# Shaping a nanobody against a Geomicrobium DUF1871 protein

The starting design is a 119-residue nanobody (VHH) whose binding loops and framework both rest against its target, a DUF1871 domain-containing protein from an unclassified Geomicrobium.

Target, possibly one domain of the full protein: MTQTIEIAVKKIIDEWDPQLLLLGGAPLDEYDVEIKQIIVQLEKTSDANHLANRIKQIFDESFSDDHDWNACVRVAHIIWQERSSNH

Starting nanobody: QVQLVESGGGLVQAGGSLRLSCAASGITDGITSMGWYRQAPGKERELVAGITLFLDEPYYADSVKGRFTISRDNAKNTVYLQMNSLKPEDTAVYYCAALRLTGEAKTYWGQGTQVTVSS

The predicted pose of the binder on its target:
């Protein structure tokens, strides 16, 4: 059960592939640092939009880029639904 | 075991247009993104455009923004690259790529199609 949320977040983030690094052949653990940070933030956020802001901050810092807000919101909502389903 | 077949390359004058197609066949369940890379002689392969199937959102290299459009036909596991306002600098072999994340995660590559833009 607890490994289920970590597996779900990794699946979601890897499928998102926001830098297309996995498509380009990067190692499968490419986003694992950011995934770990997202899991920590799940316990600290009150709704999906707060999570979206944290996801954007994590990825913008990690990749020195300006990730699309609407994409971060959609990803955050999917992750939030997985958290609720695993409750 | 994904096969990618590119088509649509060729010779075109600067300012012209080409449309590349890439059809995926075989075990296509679990493809999560597709895209186009290019490699000119003596240069490293570079990302041109990609699209994630998860969000259906396109991504473009800065050098092609506003000139190239990636699109997808969900029913046929096919992606297209519409290339407008072509420049000699766009001359390269264009490769289709697909990422499959089910089972052993792997990126599959097509054999490439030559695009030559004459000045």
């Amino acid at each position: 059960m607890t490994q289920t949320i970590e597996i779900a977040v990794k699946k979601i983030i890897d499928e998102w592939d926001p830098q297309l690094l996995l498509l380009g052949g990067a190692p499968l653990d490419e986003y694992d640092v950011e995934i770990k940070q997202i899991i920590v933030q799940l316990e600290k956020t009150s709704d999906a939009n707060h999570l979206a802001n944290r996801i954007k901050q994590i990825f913008d810092e990690s990749f020195s880029d300006d990730h699309d807000w609407n994409a971060c919101v959609r990803v955050a909502h999917i992750i939030w639904q997985e958290r609720s389903s695993n409750h | 075991q994904v096969q990618l077949v590119e088509s649509g390359g060729g010779l075109v004058q600067a300012g012209g247009s080409l449309r590349l197609s890439c059809a995926a066949s075989g075990i296509t369940d679990g493809i999560t993104s597709m895209g186009w890379y290019r490699q000119a002689p003596g240069k490293e392969r570079e990302l041109v455009a990609g699209i994630t199937l998860f969000l259906d959102e396109p991504y473009y290299a800065d050098s092609v923004k506003g000139r190239f459009t990636i699109s997808r036909d969900n029913a046929k596991n096919t992606v297209y690259l519409q290339m407008n306002s072509l420049k000699p600098e766009d001359t390269a072999v264009y490769y289709c790529a697909a990422l499959r994340l089910t089972g052993e995660a792997k990126t599959y590559w097509g054999q490439g199609t030559q695009v030559t833009v004459s000045s």

Numbering is sequential along each chain, not an antibody scheme. All structures and binding effects here are computed, not measured.

In CDR1, Thr32 lies against target Glu15. In CDR2, Phe54 and Leu55 meet a helical surface including target Trp16, Arg74 and Ile78. CDR3 reaches target Asp14, Leu22, Leu23 and Leu28, while framework Tyr37 and Leu47 cover target Leu23 and Leu20, respectively.

Each round mutates the nanobody's parent sequence, the best design so far, and is compared with it.

## CDR1 and CDR2 at the target surface

Round 1. What does G35S do in CDR1?

Prediction: The modelled interface deteriorates sharply. Gly35 only grazes target Leu23, yet serine leaves no reliable pose. There may be no room for a side chain here.

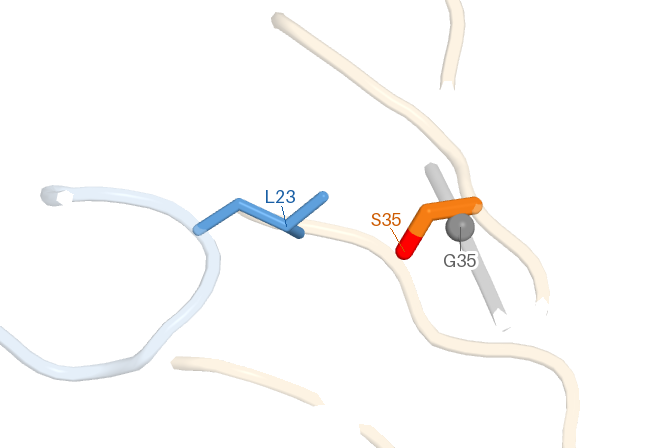
G35S beside target Leu23, with the old side chain gray, the new one orange and target residues blue. Dashes in these pictures mark polar contacts in a single prediction; the text follows the consensus of the predictions, so the two can differ.

Round 2. How does T52I fare in CDR2?

Prediction: It ranks level with the parent sequence, which stays. Thr52 skims target Glu15, Trp16, Asp17 and Leu20. Isoleucine settles against Trp16 and Leu20, but this hydrophobic contact brings no evident gain.

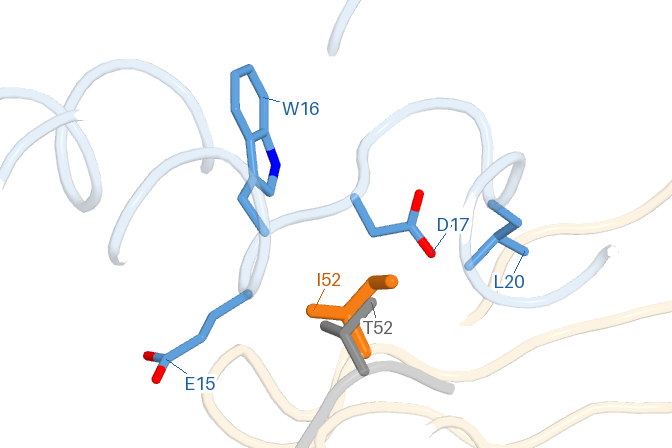
T52I with target Glu15, Trp16, Asp17 and Leu20.

Round 3. What follows from shortening a CDR2 acid with E57D?

Prediction: The modelled interface improves, and E57D is carried forward. Both acids sit near the like-charged target Asp68, but aspartate adds a hydrogen bond to target Trp16, against which binder Thr52 now rests. The shorter side chain probably positions its carboxylate better.

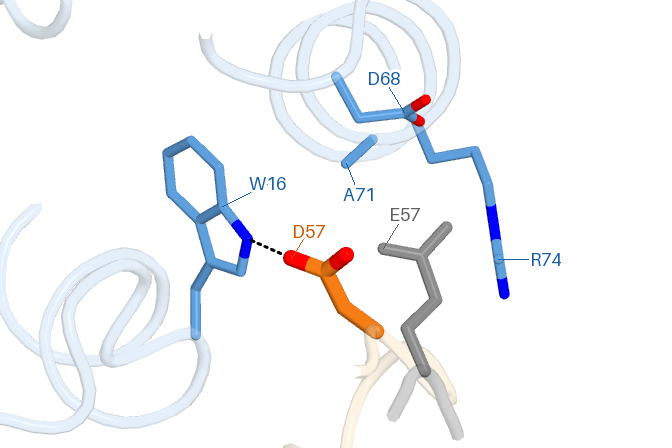
E57D with target Trp16, Asp68, Ala71 and Arg74.

Round 4. What is the effect of S33I in CDR1?

Prediction: It scores far below the parent sequence. Ser33 lightly brushes target Asp17, Leu20 and Leu23, whereas isoleucine presses on Asp17 and Leu23. A bulky nonpolar group may crowd the site or shield the aspartate from water.

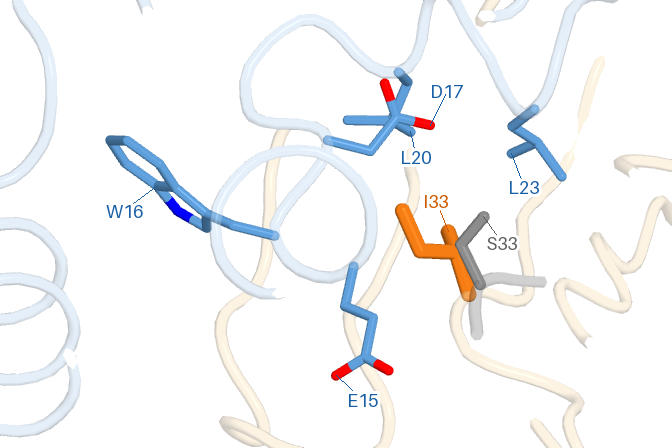
S33I with target Glu15, Trp16, Asp17, Leu20 and Leu23.

## Along CDR3

Round 5. How does A98V compare?

Prediction: The ranking hardly moves, and alanine stays. Either residue only grazes target Leu23. Elsewhere, binder Leu55 and Asp57 lose their hydrogen bonds and Ala105 leaves target Leu28; the contacts do not explain why this costs so little.

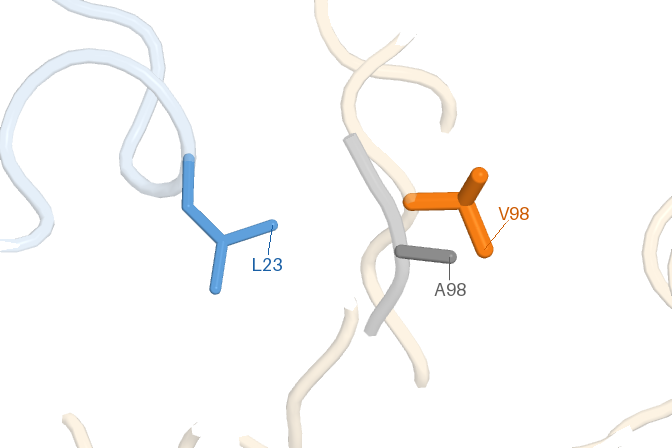
A98V beside target Leu23.

Round 6. What happens with G103Q?

Prediction: It is computed to be neutral and is not kept. Glycine and glutamine both have only glancing contact with target Leu28, suggesting a peripheral position.

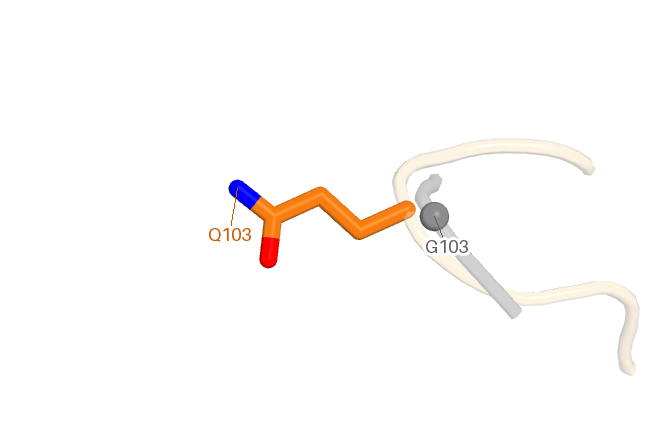
G103Q, with no target residue close enough to be drawn.

## CDR2 and the target helices

Round 7. What does G50A/L55T do?

Prediction: The pair scores about the same as the parent sequence, which stands. Ala50 rests on target Leu20, which glycine only brushed. Thr55 trades leucine's contacts with target Trp16 and Arg74 for Asp68, and binder Phe54 takes over the backbone hydrogen bond to Arg74. Binder Asp57 loses its bond to Trp16 but escapes Asp68's charge. Gains and losses may cancel.

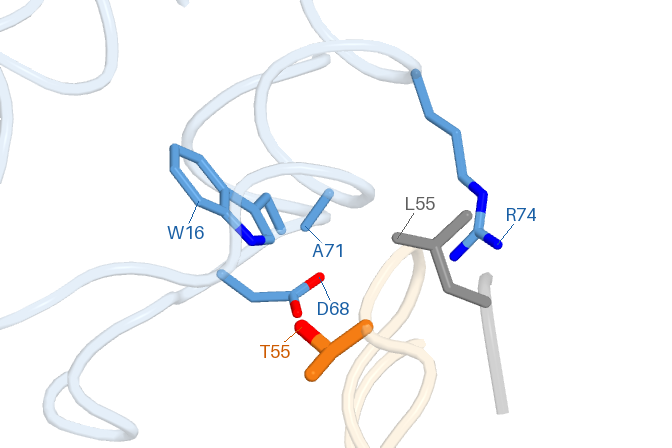
L55T with target Trp16, Asp68, Ala71 and Arg74, the old binder overlaid on the new pose.

Round 8. How does T52D/L55V fare?

Prediction: It ranks better and becomes the parent sequence. Asp52 lies against target Trp16, as threonine did. Val55 keeps leucine's contacts with target Trp16 and Arg74, including the backbone hydrogen bond, and adds Val75. Binder Asp57 gains contact with target Ala71. Compact valine may fit this nonpolar patch more snugly, but neither mutation can be credited alone.

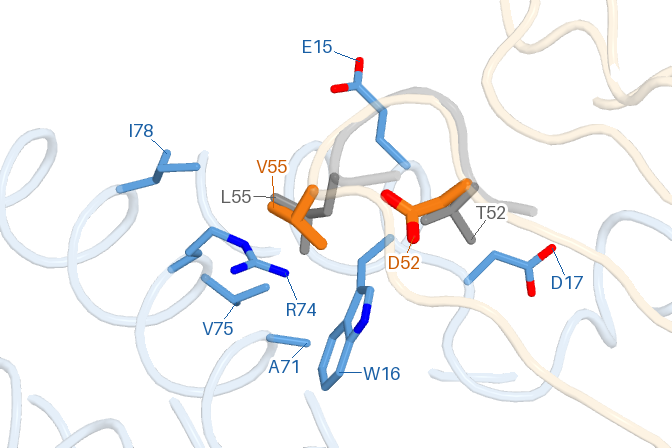
T52D/L55V with target Glu15, Trp16, Asp17, Ala71, Arg74, Val75 and Ile78.

Round 9. What does D57E do in this setting?

Prediction: It is computed to be strongly unfavorable. Glutamate keeps the hydrogen bond to target Trp16 and the Ala71 contact, while adding packing on Trp16 and Asp68 and a bond to Asp68's backbone. These additions do not explain the decline, though pressing one acid against another may be costly.

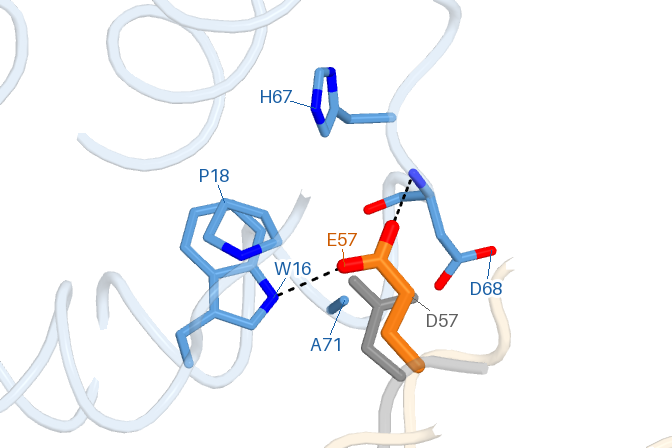
D57E with target Trp16, Pro18, His67, Asp68 and Ala71.

Round 10. What comes of replacing an aromatic ring through F54L?

Prediction: The modelled interface improves, so Leu54 joins the parent sequence. Phenylalanine contacts target Ile12, Glu15, Trp16 and Ile78; leucine keeps all but Trp16. A smaller hydrophobic group plausibly sits more comfortably between these helices.

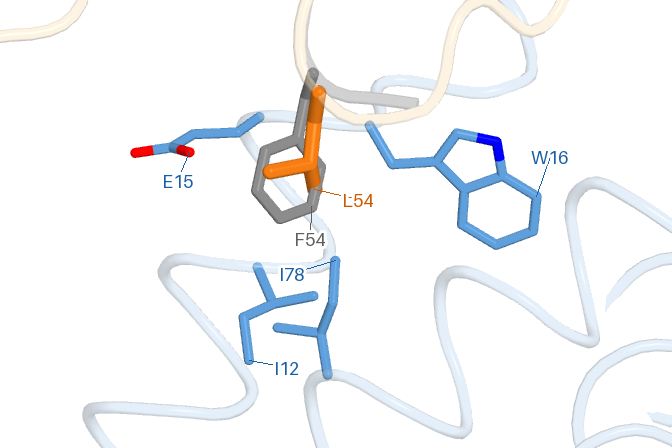
F54L with target Ile12, Glu15, Trp16 and Ile78.

## Around target Glu15, Trp16 and Leu23

Round 11. How does T32I compare in CDR1?

Prediction: It ranks far worse. Thr32 rests on target Glu15, while the isoleucine variant has no dependable pose. Threonine's small size or its hydroxyl may suit this acidic neighbor.

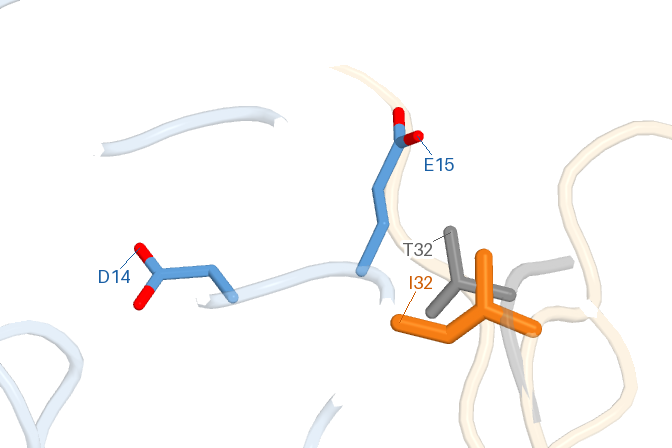
T32I with target Asp14 and Glu15.

Round 12. What does G35L do beside target Leu23?

Prediction: It scores far below the parent sequence. Glycine's light contact with Leu23 gives way to an uncertain pose. Since polar serine and nonpolar leucine fare alike, space or backbone geometry is probably the constraint.

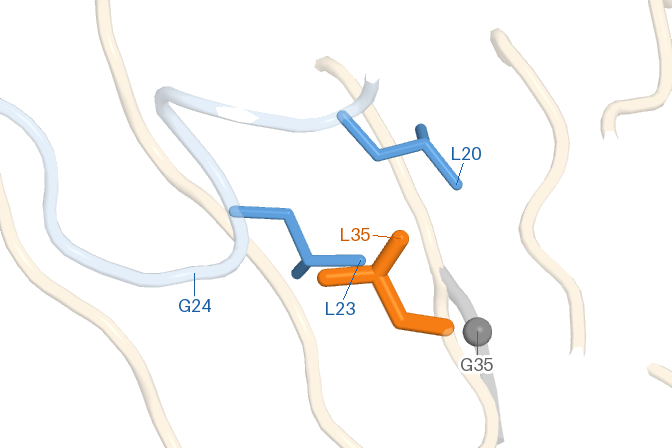
G35L with target Leu20, Leu23 and Gly24, the variant overlaid on the earlier pose.

Round 13. What does D57E do now that the binder carries Leu54?

Prediction: The modelled interface deteriorates. Glutamate lies against target Asp68 and Ala71 and loses aspartate's hydrogen bond to Trp16, although binder Leu54 gains contact with that tryptophan. Round 9 kept the bond and still declined, so side-chain length seems the more consistent explanation.

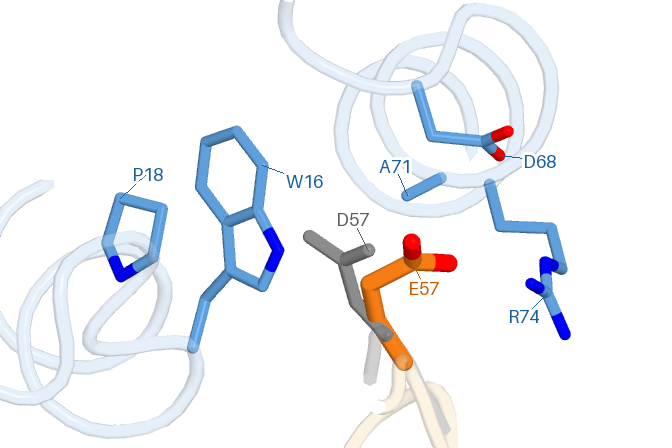
D57E with target Trp16, Pro18, Asp68, Ala71 and Arg74.

Round 14. What is the effect of T32D?

Prediction: It is computed to be highly unfavorable. Threonine's contact with target Glu15 is replaced by an unreliable pose. Repulsion from target Asp14 and Glu15 could contribute, but uncharged isoleucine also ranks poorly, suggesting a need for threonine's particular size and polarity.

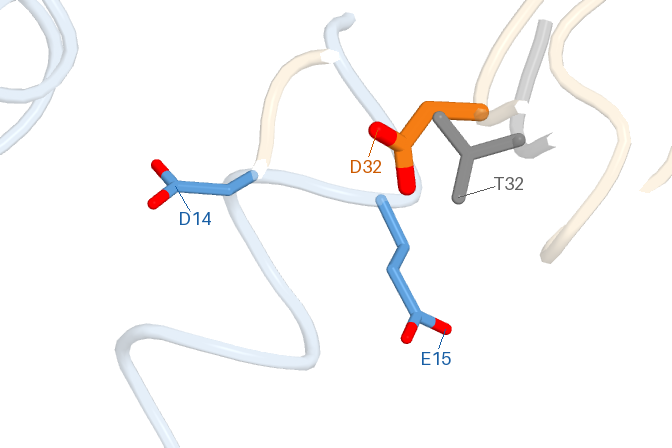
T32D with target Asp14 and Glu15, the variant overlaid on the earlier pose.

Round 15. How does V55F fare in CDR2?

Prediction: It ranks worse. Phenylalanine keeps valine's contacts with target Trp16, Arg74 and Val75 and extends to Ile12. However, binder Leu54 loses target Ile12 and Ile78, so the ring appears to displace its neighbor.

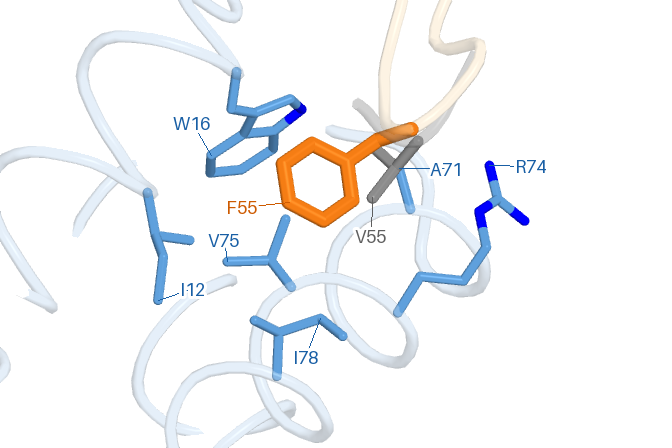
V55F with target Ile12, Trp16, Ala71, Arg74, Val75 and Ile78.

## CDR2 and CDR3 across the binding face

Round 16. What follows from I51F/L101F?

Prediction: The pair scores far below the parent sequence. Position 51 in CDR2 only skims target Leu20 with either residue. In CDR3, Phe101 keeps leucine's contact with target Asp14 and adds Leu22 and Leu28. The contacts do not account for the loss, and either ring could be responsible.

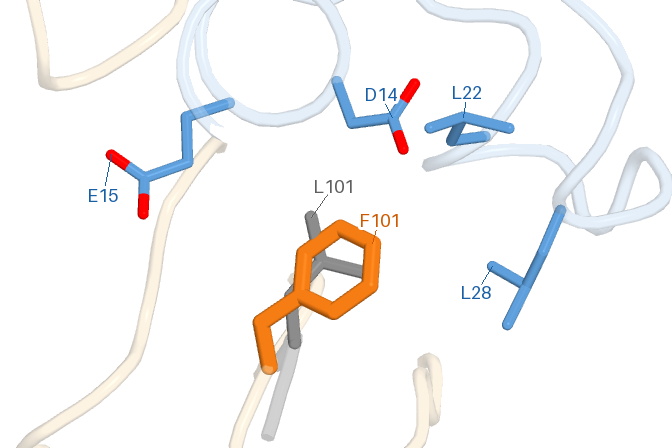
L101F with target Asp14, Glu15, Leu22 and Leu28.

Round 17. What does G50N do in CDR2?

Prediction: The modelled interface deteriorates markedly. Where glycine brushes target Leu20, asparagine presses on Leu20 and Leu23. Binder Ala97 and Thr107 lose their packing on Leu23, and Tyr59 leaves target Gln19. Alanine was tolerated alongside L55T, so the larger, polar amide probably intrudes on this hydrophobic patch.

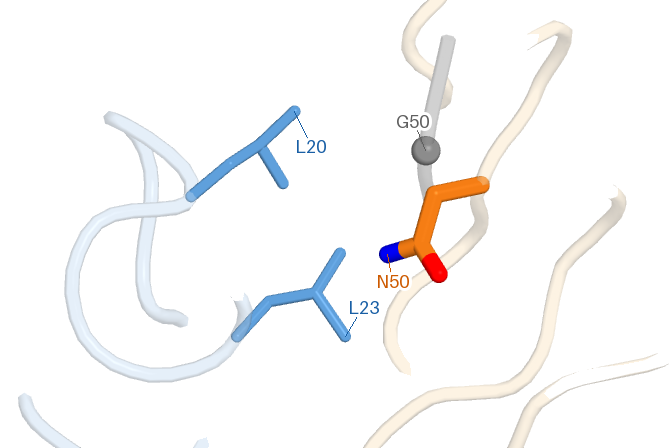
G50N with target Leu20 and Leu23.

Round 18. How does V55Y/E104Y compare?

Prediction: It ranks far worse. Val55 had nestled against target Trp16, Arg74 and Val75, while Glu104 in CDR3 only grazed target Leu28. The double mutant has no trustworthy pose. Crowding at position 55 would agree with V55F, but the mutations' effects cannot be separated.

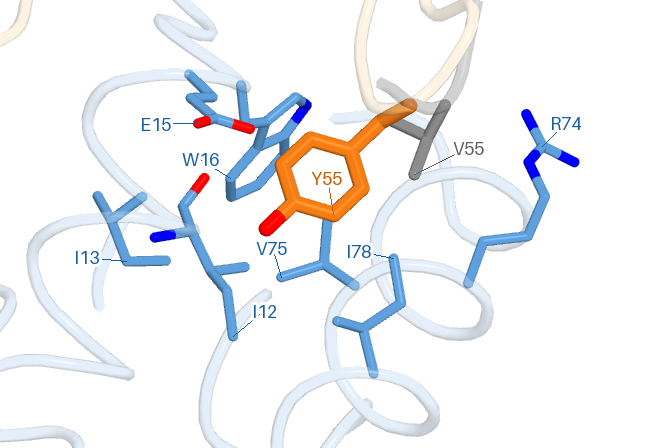
V55Y with target Ile12, Glu15, Trp16, Arg74, Val75 and Ile78, the variant overlaid on the earlier pose.

## The assembled interface

The best design comes from round 10 and carries T52D/F54L/L55V/E57D, all in CDR2. It ranks far better than the start, with a confidently predicted interface.

Final nanobody: QVQLVESGGGLVQAGGSLRLSCAASGITDGITSMGWYRQAPGKERELVAGIDLLVDDPYYADSVKGRFTISRDNAKNTVYLQMNSLKPEDTAVYYCAALRLTGEAKTYWGQGTQVTVSS

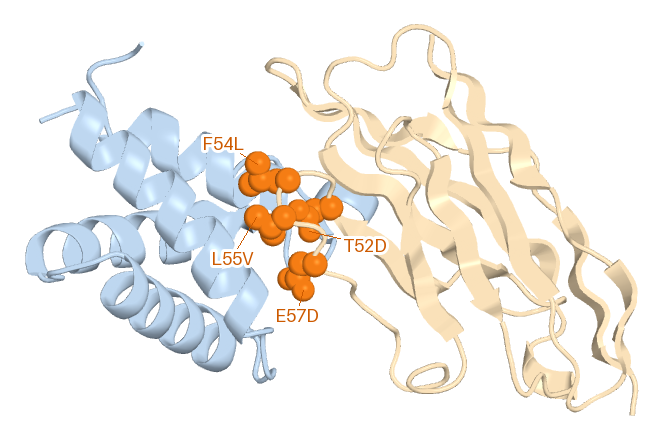
The final complex, with the target pale blue, the binder pale orange and side chains that differ from the start as orange spheres.

## What this target wants

On the target's helices, the predictions favor compact CDR2 side chains. Leu54 covers target Ile12, Glu15 and Ile78. Val55 meets target Trp16, Arg74 and Val75, with its backbone hydrogen-bonded to Arg74. Asp52, introduced only together with Val55, rests on Trp16. Position 57 prefers aspartate, which bonds to Trp16 despite nearby target Asp68.

The target's leucines are covered by mostly hydrophobic residues, which these rounds leave largely untested. Binder Leu47 and Tyr59 lie on Leu20; Tyr37, Ala97, Leu99 and Thr107 surround Leu23, with Thr107 also bonding to its backbone. Binder Ala105 meets target Leu28, and Leu101 meets target Asp14.

The predictions also favor keeping binder Thr32, Ser33 and Gly35, and a very small residue at 50. They disfavor glutamate at 57, aromatic rings at 54 and 55, and the I51F/L101F pair. Against this target, extra contact from a larger side chain often accompanies a poorer modelled interface.